Substitutions in a minibinder designed against ribosome-binding factor A

A phenylalanine ends the sequence of ribosome-binding factor A from Candidatus Moranbacteria, just beyond a helix that mixes charged and hydrophobic side chains. That residue, the helix and the neighbouring strands formed the site for an 87-residue minibinder. All structures and outcomes described here came from computational predictions assessed at the interface, not from measurements.

Target sequence: MRITKVNELLRKLLGEIMEREMSLKPGVFITIAKVDTSRDLRYTRMFISVFPEQEAHYVSETLKKELAKIQKHLYSKLHMKPMPKISFEIDKTAEEADKVEKILKELF

Starting binder sequence: NPPHESPFTPTEDELDAIRENAAAAAREAYETGRRVPVPVSERVGLYLQYNPATGKIIWELEHRYGEGGKDKSSVTREVPYKPKPNQ

Computed backbone of the complex, before any changes:
């Protein structure tokens, strides 16, 4: 199975699993923007967008607690070997925008 | 274990480029009414547009994740802008 096909499958499965398994407080939403799987199929990193952006830390902490359960659920649905270990990165564009905003406010 | 750091964090060089280039880009956006790019880097985009109805610069920060630019993240905000007739 080619890496691009693996990434598409994992993005879909992880999105479905996270929607069912994560107990986020009302008004907080997440999307998997991208998954990257290592060439040896041992590791998959997912990139998570959070709305509203102010909830990124809350989502990060919640996802850390739930990751093992999410990974176990994924393994029950996969038929490939080796099976990838899942990690995540939270999209921090909103936090970095604060730094840029400070610079622009000082210049203007 | 994967690294804990976010792949999107503007470098100090990128922040310095914003400090060096944003004022000129803002003046051009004010004068022309066009969306003006700020020179930053290949992975970080910053775009300015003046909103005459509010007196603010609308700015968009964009980060590209990988080869070919397939993945990106962006945010749009505003800051007040005072054109340089008093500066």
């Amino acid at each position: 199975m080619r890496i691009t096909k693996v990434n598409e499958l994992l993005r879909k499965l992880l999105g479905e699993i996270m929607e069912r398994e994560m107990s986020l407080k009302p008004g907080v939403f997440i999307t998997i923007a991208k998954v990257d799987t290592s060439r040896d199929l041992r590791y998959t990193r997912m990139f998570i967008s959070v709305f509203p952006e102010q909830e990124a830390h809350y989502v990060s902490e919640t996802l850390k607690k739930e990751l093992a359960k999410i990974q176990k659920h994924l393994y029950s649905k996969l038929h490939m070997k080796p099976m990838p270990k899942i990690s995540f990165e939270i999209d921090k564009t909103a936090e970095e925008a604060d730094k840029v905003e400070k610079i622009l406010k000082e210049l203007f | 274990n994967p690294p804990h750091e976010s792949p999107f964090t503007p470098t100090e060089d990128e922040l310095d480029a914003i400090r060096e280039n944003a004022a000129a880009a803002a003046r051009e956006a004010y004068e022309t009414g066009r969306r003006v790019p700020v020179p930053v880097s290949e992975r970080v985009g910053l775009y300015l547009q003046y909103n005459p109805a509010t007196g603010k610069i609308i700015w968009e920060l964009e980060h590209r994740y990988g080869e070919g630019g397939k993945d990106k993240s962006s945010v749009t905000r505003e800051v007040p802008y005072k054109p340089k007739p008093n500066q």

In the starting model, the binder's strands and first helix lay against the target helix, while its N-terminal loop ran beside the target strands. Each variant was built from and compared with the current lead, initially this starting design. Residues below belong to the binder unless assigned to the target.

Predicted binding after Pro2→Ile, Trp59→Asp, Tyr65→Phe and Tyr81→His was greatly reduced. The variant could not be placed reliably on the target. Trp59, on the second strand, had covered target Ala97, Val100, Glu101 and Leu104. A short carboxylate would suit this largely hydrophobic, partly acidic patch poorly, although the other substitutions may have contributed.

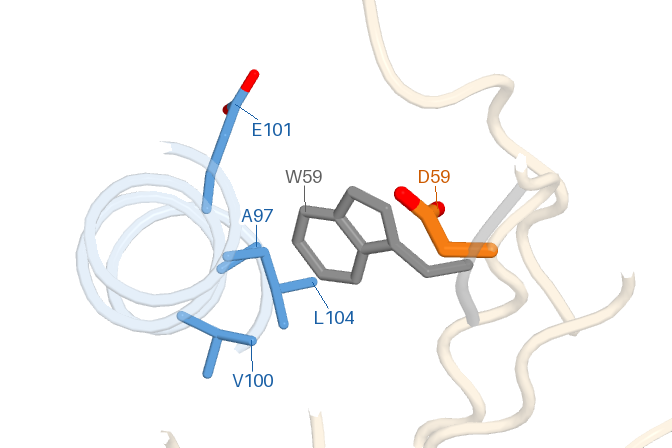
Trp59→Asp beside target Ala97, Val100, Glu101 and Leu104, with the old side chain gray, the new one orange and target residues blue. In every panel, a dashed line is a polar contact in that particular model; the discussion ignores those that don't recur across predictions.

Pro3→Tyr, Ser6→Arg, Thr9→Lys and Asp71→Trp amounted to a neutral change in the prediction. In the N-terminal loop, Tyr3 met target Ser38 and Arg45, Arg6 formed a salt bridge with target Glu89, and Lys9 rested against target Glu96. Trp71, on the third strand, exchanged a salt bridge with target Lys34 for a hydrogen bond to target Asp36. Ser73 lost its bond to target Asp91, so gains and losses may have cancelled.

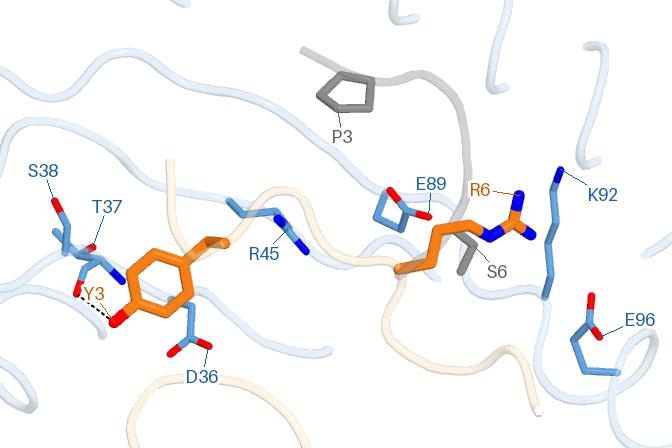
Pro3→Tyr and Ser6→Arg near target Ser38, Arg45 and Glu89.

The variant with Leu46→Phe and Tyr81→His was expected to bind about as well as the current lead. On the first strand, the larger Phe46 extended its reach from target Val100 to Leu104, whereas His81 gave up the tyrosine's contact with target Phe108. That contact therefore appeared dispensable, at least in this combination.

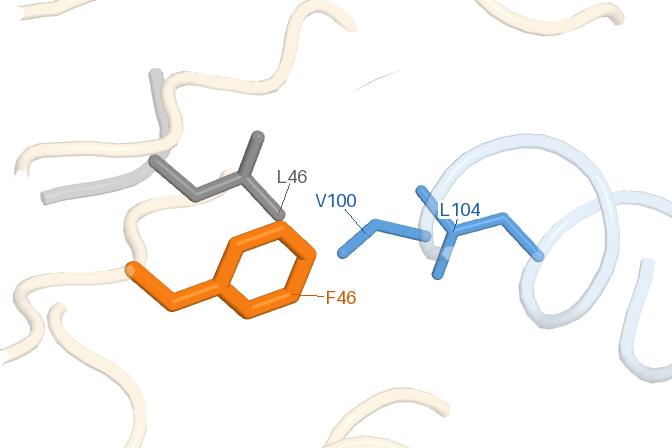
Leu46→Phe beside target Val100 and Leu104.

Modelled binding fell after Ser6→Tyr and Tyr81→Val, and no dependable complex emerged. Ser6 had only grazed target Glu89, and a bulky ring there may have crowded the loop. Since His81 had been tolerated without touching target Phe108, losing that contact seemed an incomplete explanation.

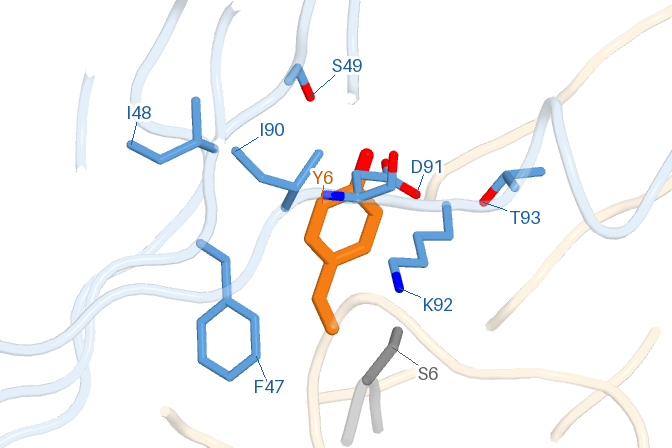
Ser6→Tyr near target Phe47, Ile90 and Asp91.

Together, Phe8→Gln, Ala23→Thr, Ser73→Arg and Tyr81→Glu were a predicted setback, leaving the binding mode uncertain. Ser73, on the third strand, had hydrogen-bonded to target Asp91 and Thr93, and arginine may have been too long to do so. The variant also removed aromatic rings from positions 8 and 81, so no single cause stood out.

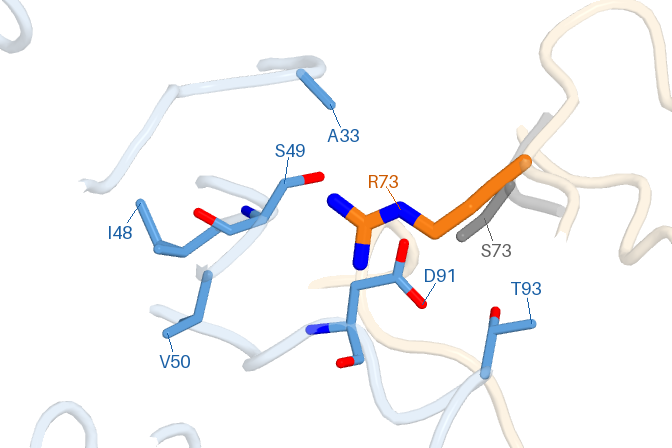
Ser73→Arg near target Ala33, Asp91 and Thr93.

The variant carrying Leu48→Tyr and Ser73→Tyr was predicted to bind far less tightly than the current lead. Its position on the target was unresolved. Tyrosine retains a hydroxyl but holds it much farther from the backbone than serine, probably spoiling the bonds to target Asp91 and Thr93. Tyr48 also added bulk and polarity at a first-strand position bordering target Phe108.

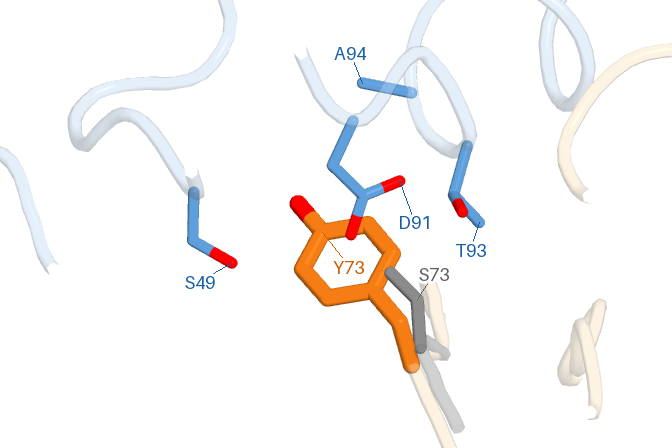
Ser73→Tyr near target Asp91, Thr93 and Ala94.

Computed binding after Pro3→Leu and Glu5→Gln was essentially unchanged. Leu3 drew away from target Arg45, while the backbone of Gln5 hydrogen-bonded to that residue and Ser6 bonded to target Glu89. The loop seemed able to trade one contact for another at little cost.

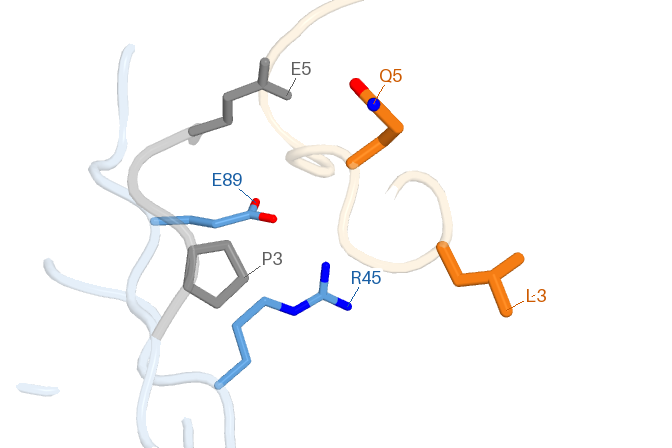
Pro3→Leu and Glu5→Gln near target Arg45 and Glu89.

Leu15→Tyr with Ser73→His proved neutral in the model. From the first helix, Tyr15 kept the contact with target Ile103, reached target Lys99 and Val100, and hydrogen-bonded to target Glu96, though Ile18 lost touch with target Val100. His73 preserved the bonds to target Asp91 and Thr93, suggesting that a compact polar ring could stand in for serine.

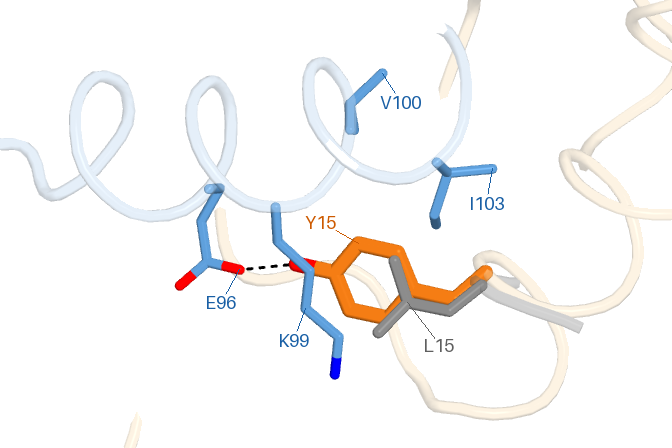
Leu15→Tyr beside target Glu96, Lys99, Val100 and Ile103.

The Pro3→Glu and Ile57→Lys variant was expected to bind less tightly than the current lead, and yielded no trustworthy arrangement. Ile57, on the second strand, had lain against target Phe108. Because position 3 had already accepted other residues, the likelier cause was the charged lysine replacing a branched hydrocarbon beside that ring.

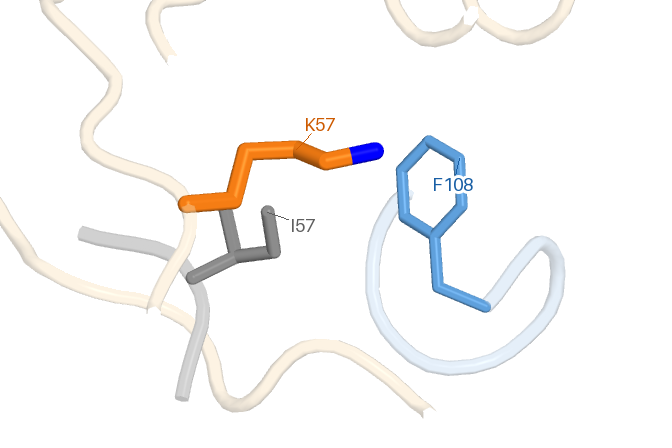
Ile57→Lys beside target Phe108.

Predicted binding improved after Pro7→Ala and Pro10→Leu. Both loop prolines had simply rested against the target, whereas Ala7 and Leu10 made backbone hydrogen bonds to target Glu89 and Glu96, respectively. Proline lacks an amide hydrogen and restricts the backbone, so its removal plausibly allowed these bonds. Ser6 also bonded to target Glu89, and His63 to target Thr93. Both substitutions were carried forward.

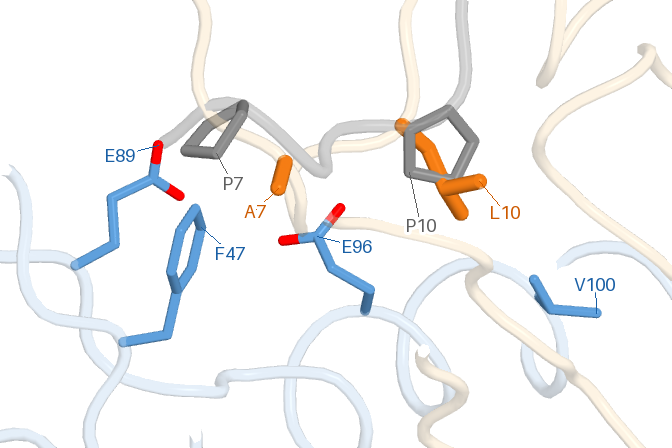
Pro7→Ala and Pro10→Leu near target Phe47, Glu89 and Glu96.

The combination of Ser6→Asp, Trp59→Phe, His63→Phe and Gly68→Asp was a large computed improvement. Phe59 still covered target Val100, Glu101 and Leu104, though not Ala97. Farther along the strand, Phe63 stayed against target Thr93 and Glu96 without the histidine's hydrogen bond. Asp6 lost the bond to target Glu89, and Asp68, in a loop, made no consistent contact. The phenyl rings may have fitted the helix better, but the contacts did not explain so large a gain. This variant became the current lead.

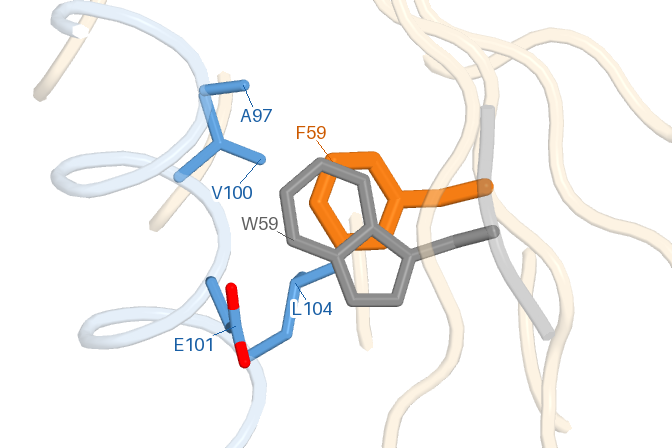
Trp59→Phe beside target Ala97, Val100, Glu101 and Leu104.

With Tyr65→Lys and Glu78→Ile, the binder was expected to hold the target far less tightly than the current lead. Tyr65, on the second strand, had contacted target Lys34 and Phe47. Lys65 reached only the latter, perhaps repelled by the target lysine, and Glu67 lost its backbone bond to target Asp36. Position 78 remained marginal to the interface, which pointed toward the lost tyrosine.

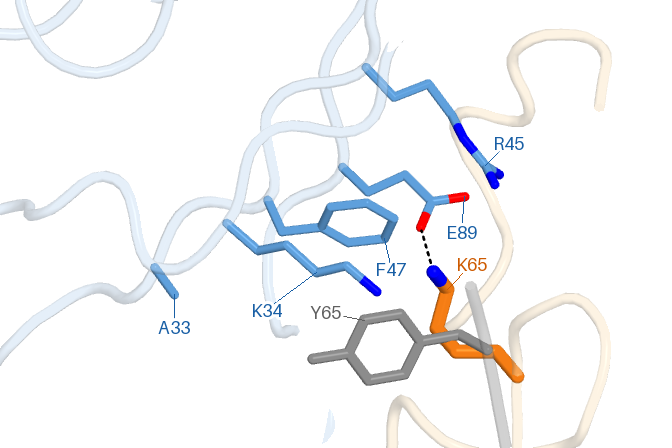
Tyr65→Lys near target Ala33, Lys34 and Phe47.

Modelled binding was reduced after Thr9→Asn and Tyr65→Ile. Position 9 stayed peripheral, but Ile65 maintained contact with neither target Lys34 nor Phe47. Hydrophobicity alone appeared insufficient here, where a long, flat ring could span both side chains.

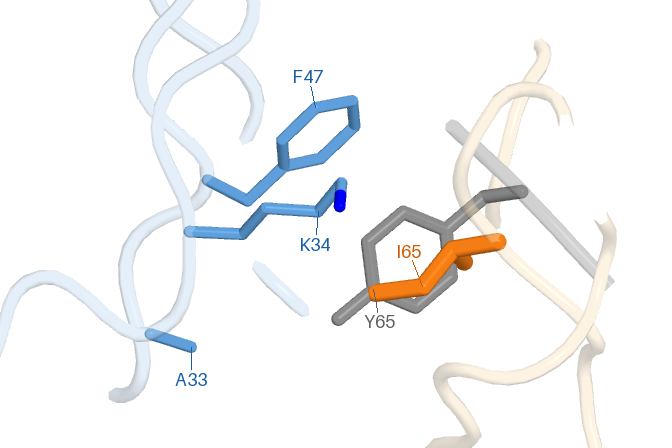
Tyr65→Ile near target Ala33, Lys34 and Phe47.

Leu46→Asn with Glu67→Gln was a predicted improvement. In the loop after the second strand, Gln67 kept the backbone bond to target Asp36, settled against that residue and added a hydrogen bond to the backbone of target Thr37. Removing a negative charge beside an aspartate plausibly helped. Asn46 largely withdrew from target Val100, which Ile18 now touched again. The pair was retained in the current lead.

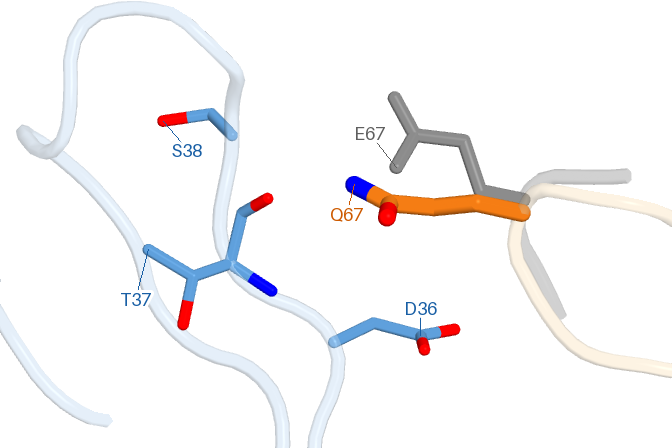
Glu67→Gln beside target Asp36, Thr37 and Ser38.

The Leu15→Val and Leu48→Phe variant was computed to bind as well as the current lead. The shorter Val15 scarcely reached target Ile103, while Phe48 made fuller contact with target Leu104 and Phe108 than leucine had. Hydrophobic contact thus seemed to shift along the target helix without net benefit.

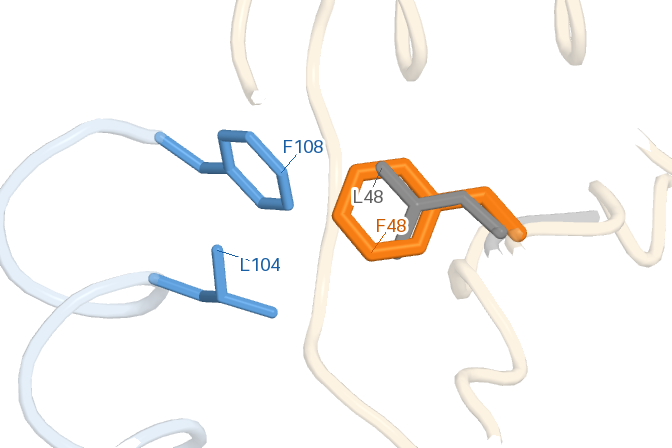
Leu48→Phe beside target Leu104 and Phe108.

Predicted binding after Ile57→Gly and Ser73→Met dropped sharply, and the complex could not be modelled with confidence. Glycine left no side chain to meet target Phe108, and methionine could not reproduce serine's hydrogen bonds to target Asp91 and Thr93. Either loss could have been responsible.

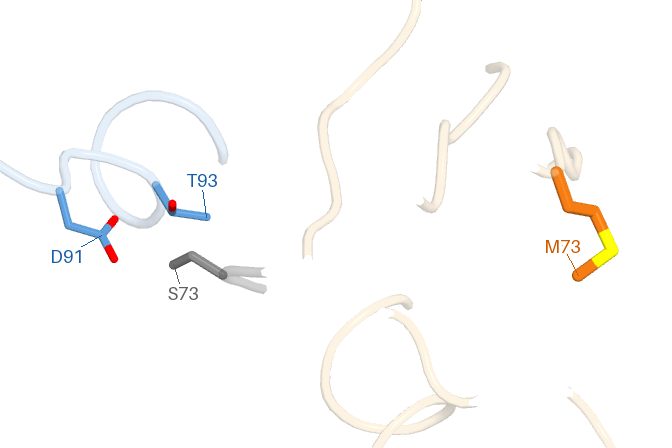
Ser73→Met near target Asp91 and Thr93.

Pro2→Glu and Pro3→Glu made a neutral pair in the prediction. Position 2 moved from a glancing contact with target Arg45 to one with target Phe88, and position 3 remained free of the target. This tolerance of Glu3 strengthened the case against Lys57 in the earlier variant containing both.

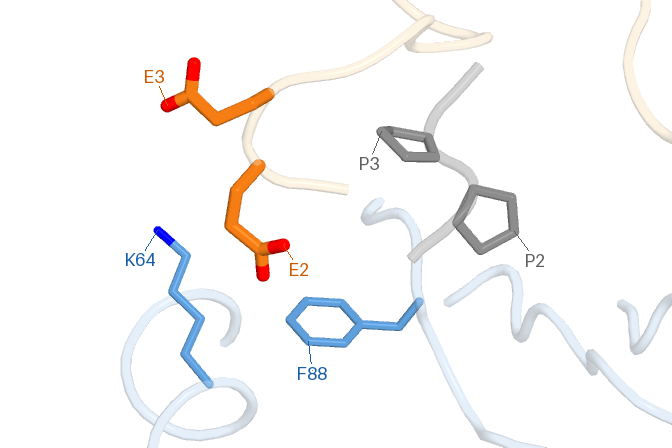
Pro2→Glu and Pro3→Glu with target Lys64 and Phe88.

The variant bearing Leu15→Ile and Ile57→Thr was expected to bind much less tightly than the current lead, with no credible placement on the target. Position 15, facing target Ile103, had accepted tyrosine and valine, so suspicion fell on Thr57. Threonine is branched like isoleucine but smaller and polar, probably making it a poor partner for target Phe108.

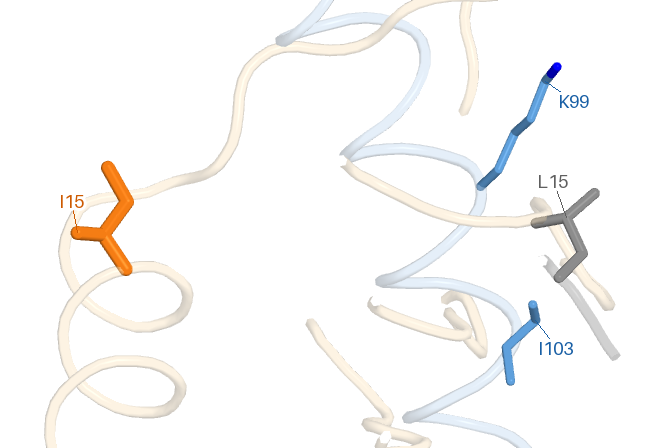
Leu15→Ile near target Lys99 and Ile103.

Computed binding after Pro3→Ala and Asp6→Lys was about the same. Ala3 stayed clear of the target. Lys6 removed the like-charge pairing of Asp6 with target Glu89 but only brushed that residue, while Phe8 gained contact and a backbone hydrogen bond with it. Charge at position 6 seemed to matter little.

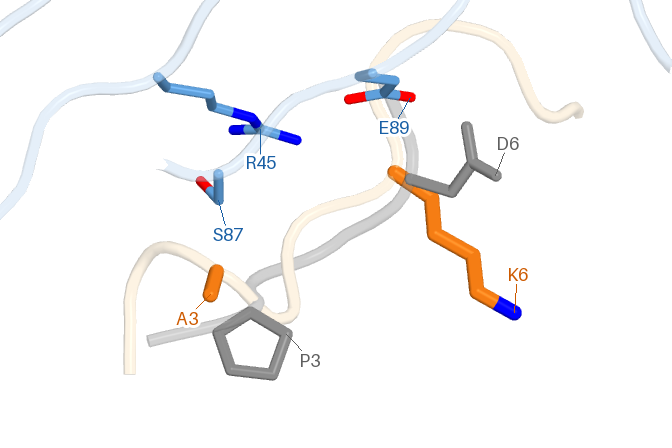
Asp6→Lys and Pro3→Ala near target Arg45, Ser87 and Glu89.

The best design overall was the lead obtained with Leu46→Asn and Glu67→Gln, which also carried Ser6→Asp, Pro7→Ala, Pro10→Leu, Trp59→Phe, His63→Phe and Gly68→Asp. It was predicted to bind far better than the starting design, with a confidently modelled interface in which Asp68 formed a salt bridge with target Lys34.

Final binder sequence: NPPHEDAFTLTEDELDAIRENAAAAAREAYETGRRVPVPVSERVGNYLQYNPATGKIIFELEFRYGQDGKDKSSVTREVPYKPKPNQ

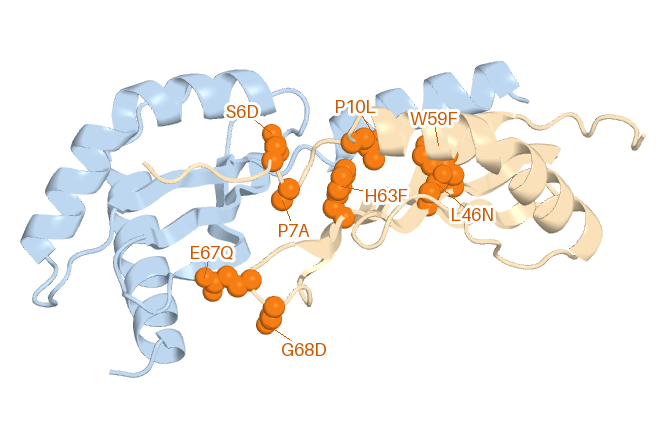
The final complex, with the target pale blue, the binder pale orange and side chains that differ from the start shown as orange spheres.

Although substitutions were always tested in groups, the predictions favored hydrophobic cover for the end of the target helix: isoleucine at position 57 against target Phe108, and an aromatic ring at 59 over target Val100, Glu101 and Leu104. Phe63 against target Thr93 and Glu96 accompanied the largest gain. Arg77, never varied, supplied salt bridges to target Asp98 and Glu101.

Toward the target strands, the predictions favored serine or histidine at 73 to bond with target Asp91 and Thr93, tyrosine at 65 across target Lys34 and Phe47, and neutral glutamine at 67 beside target Asp36. They also favored replacing the prolines at 7 and 10, leaving the backbone free to bond with target Glu89 and Glu96. They disfavored variants with polar residues or glycine at 57, aspartate at 59, lysine or isoleucine at 65, and arginine, tyrosine or methionine at 73. Changes at the extreme N-terminus, and extra bulk at 15, 46 or 48, brought no predicted advantage.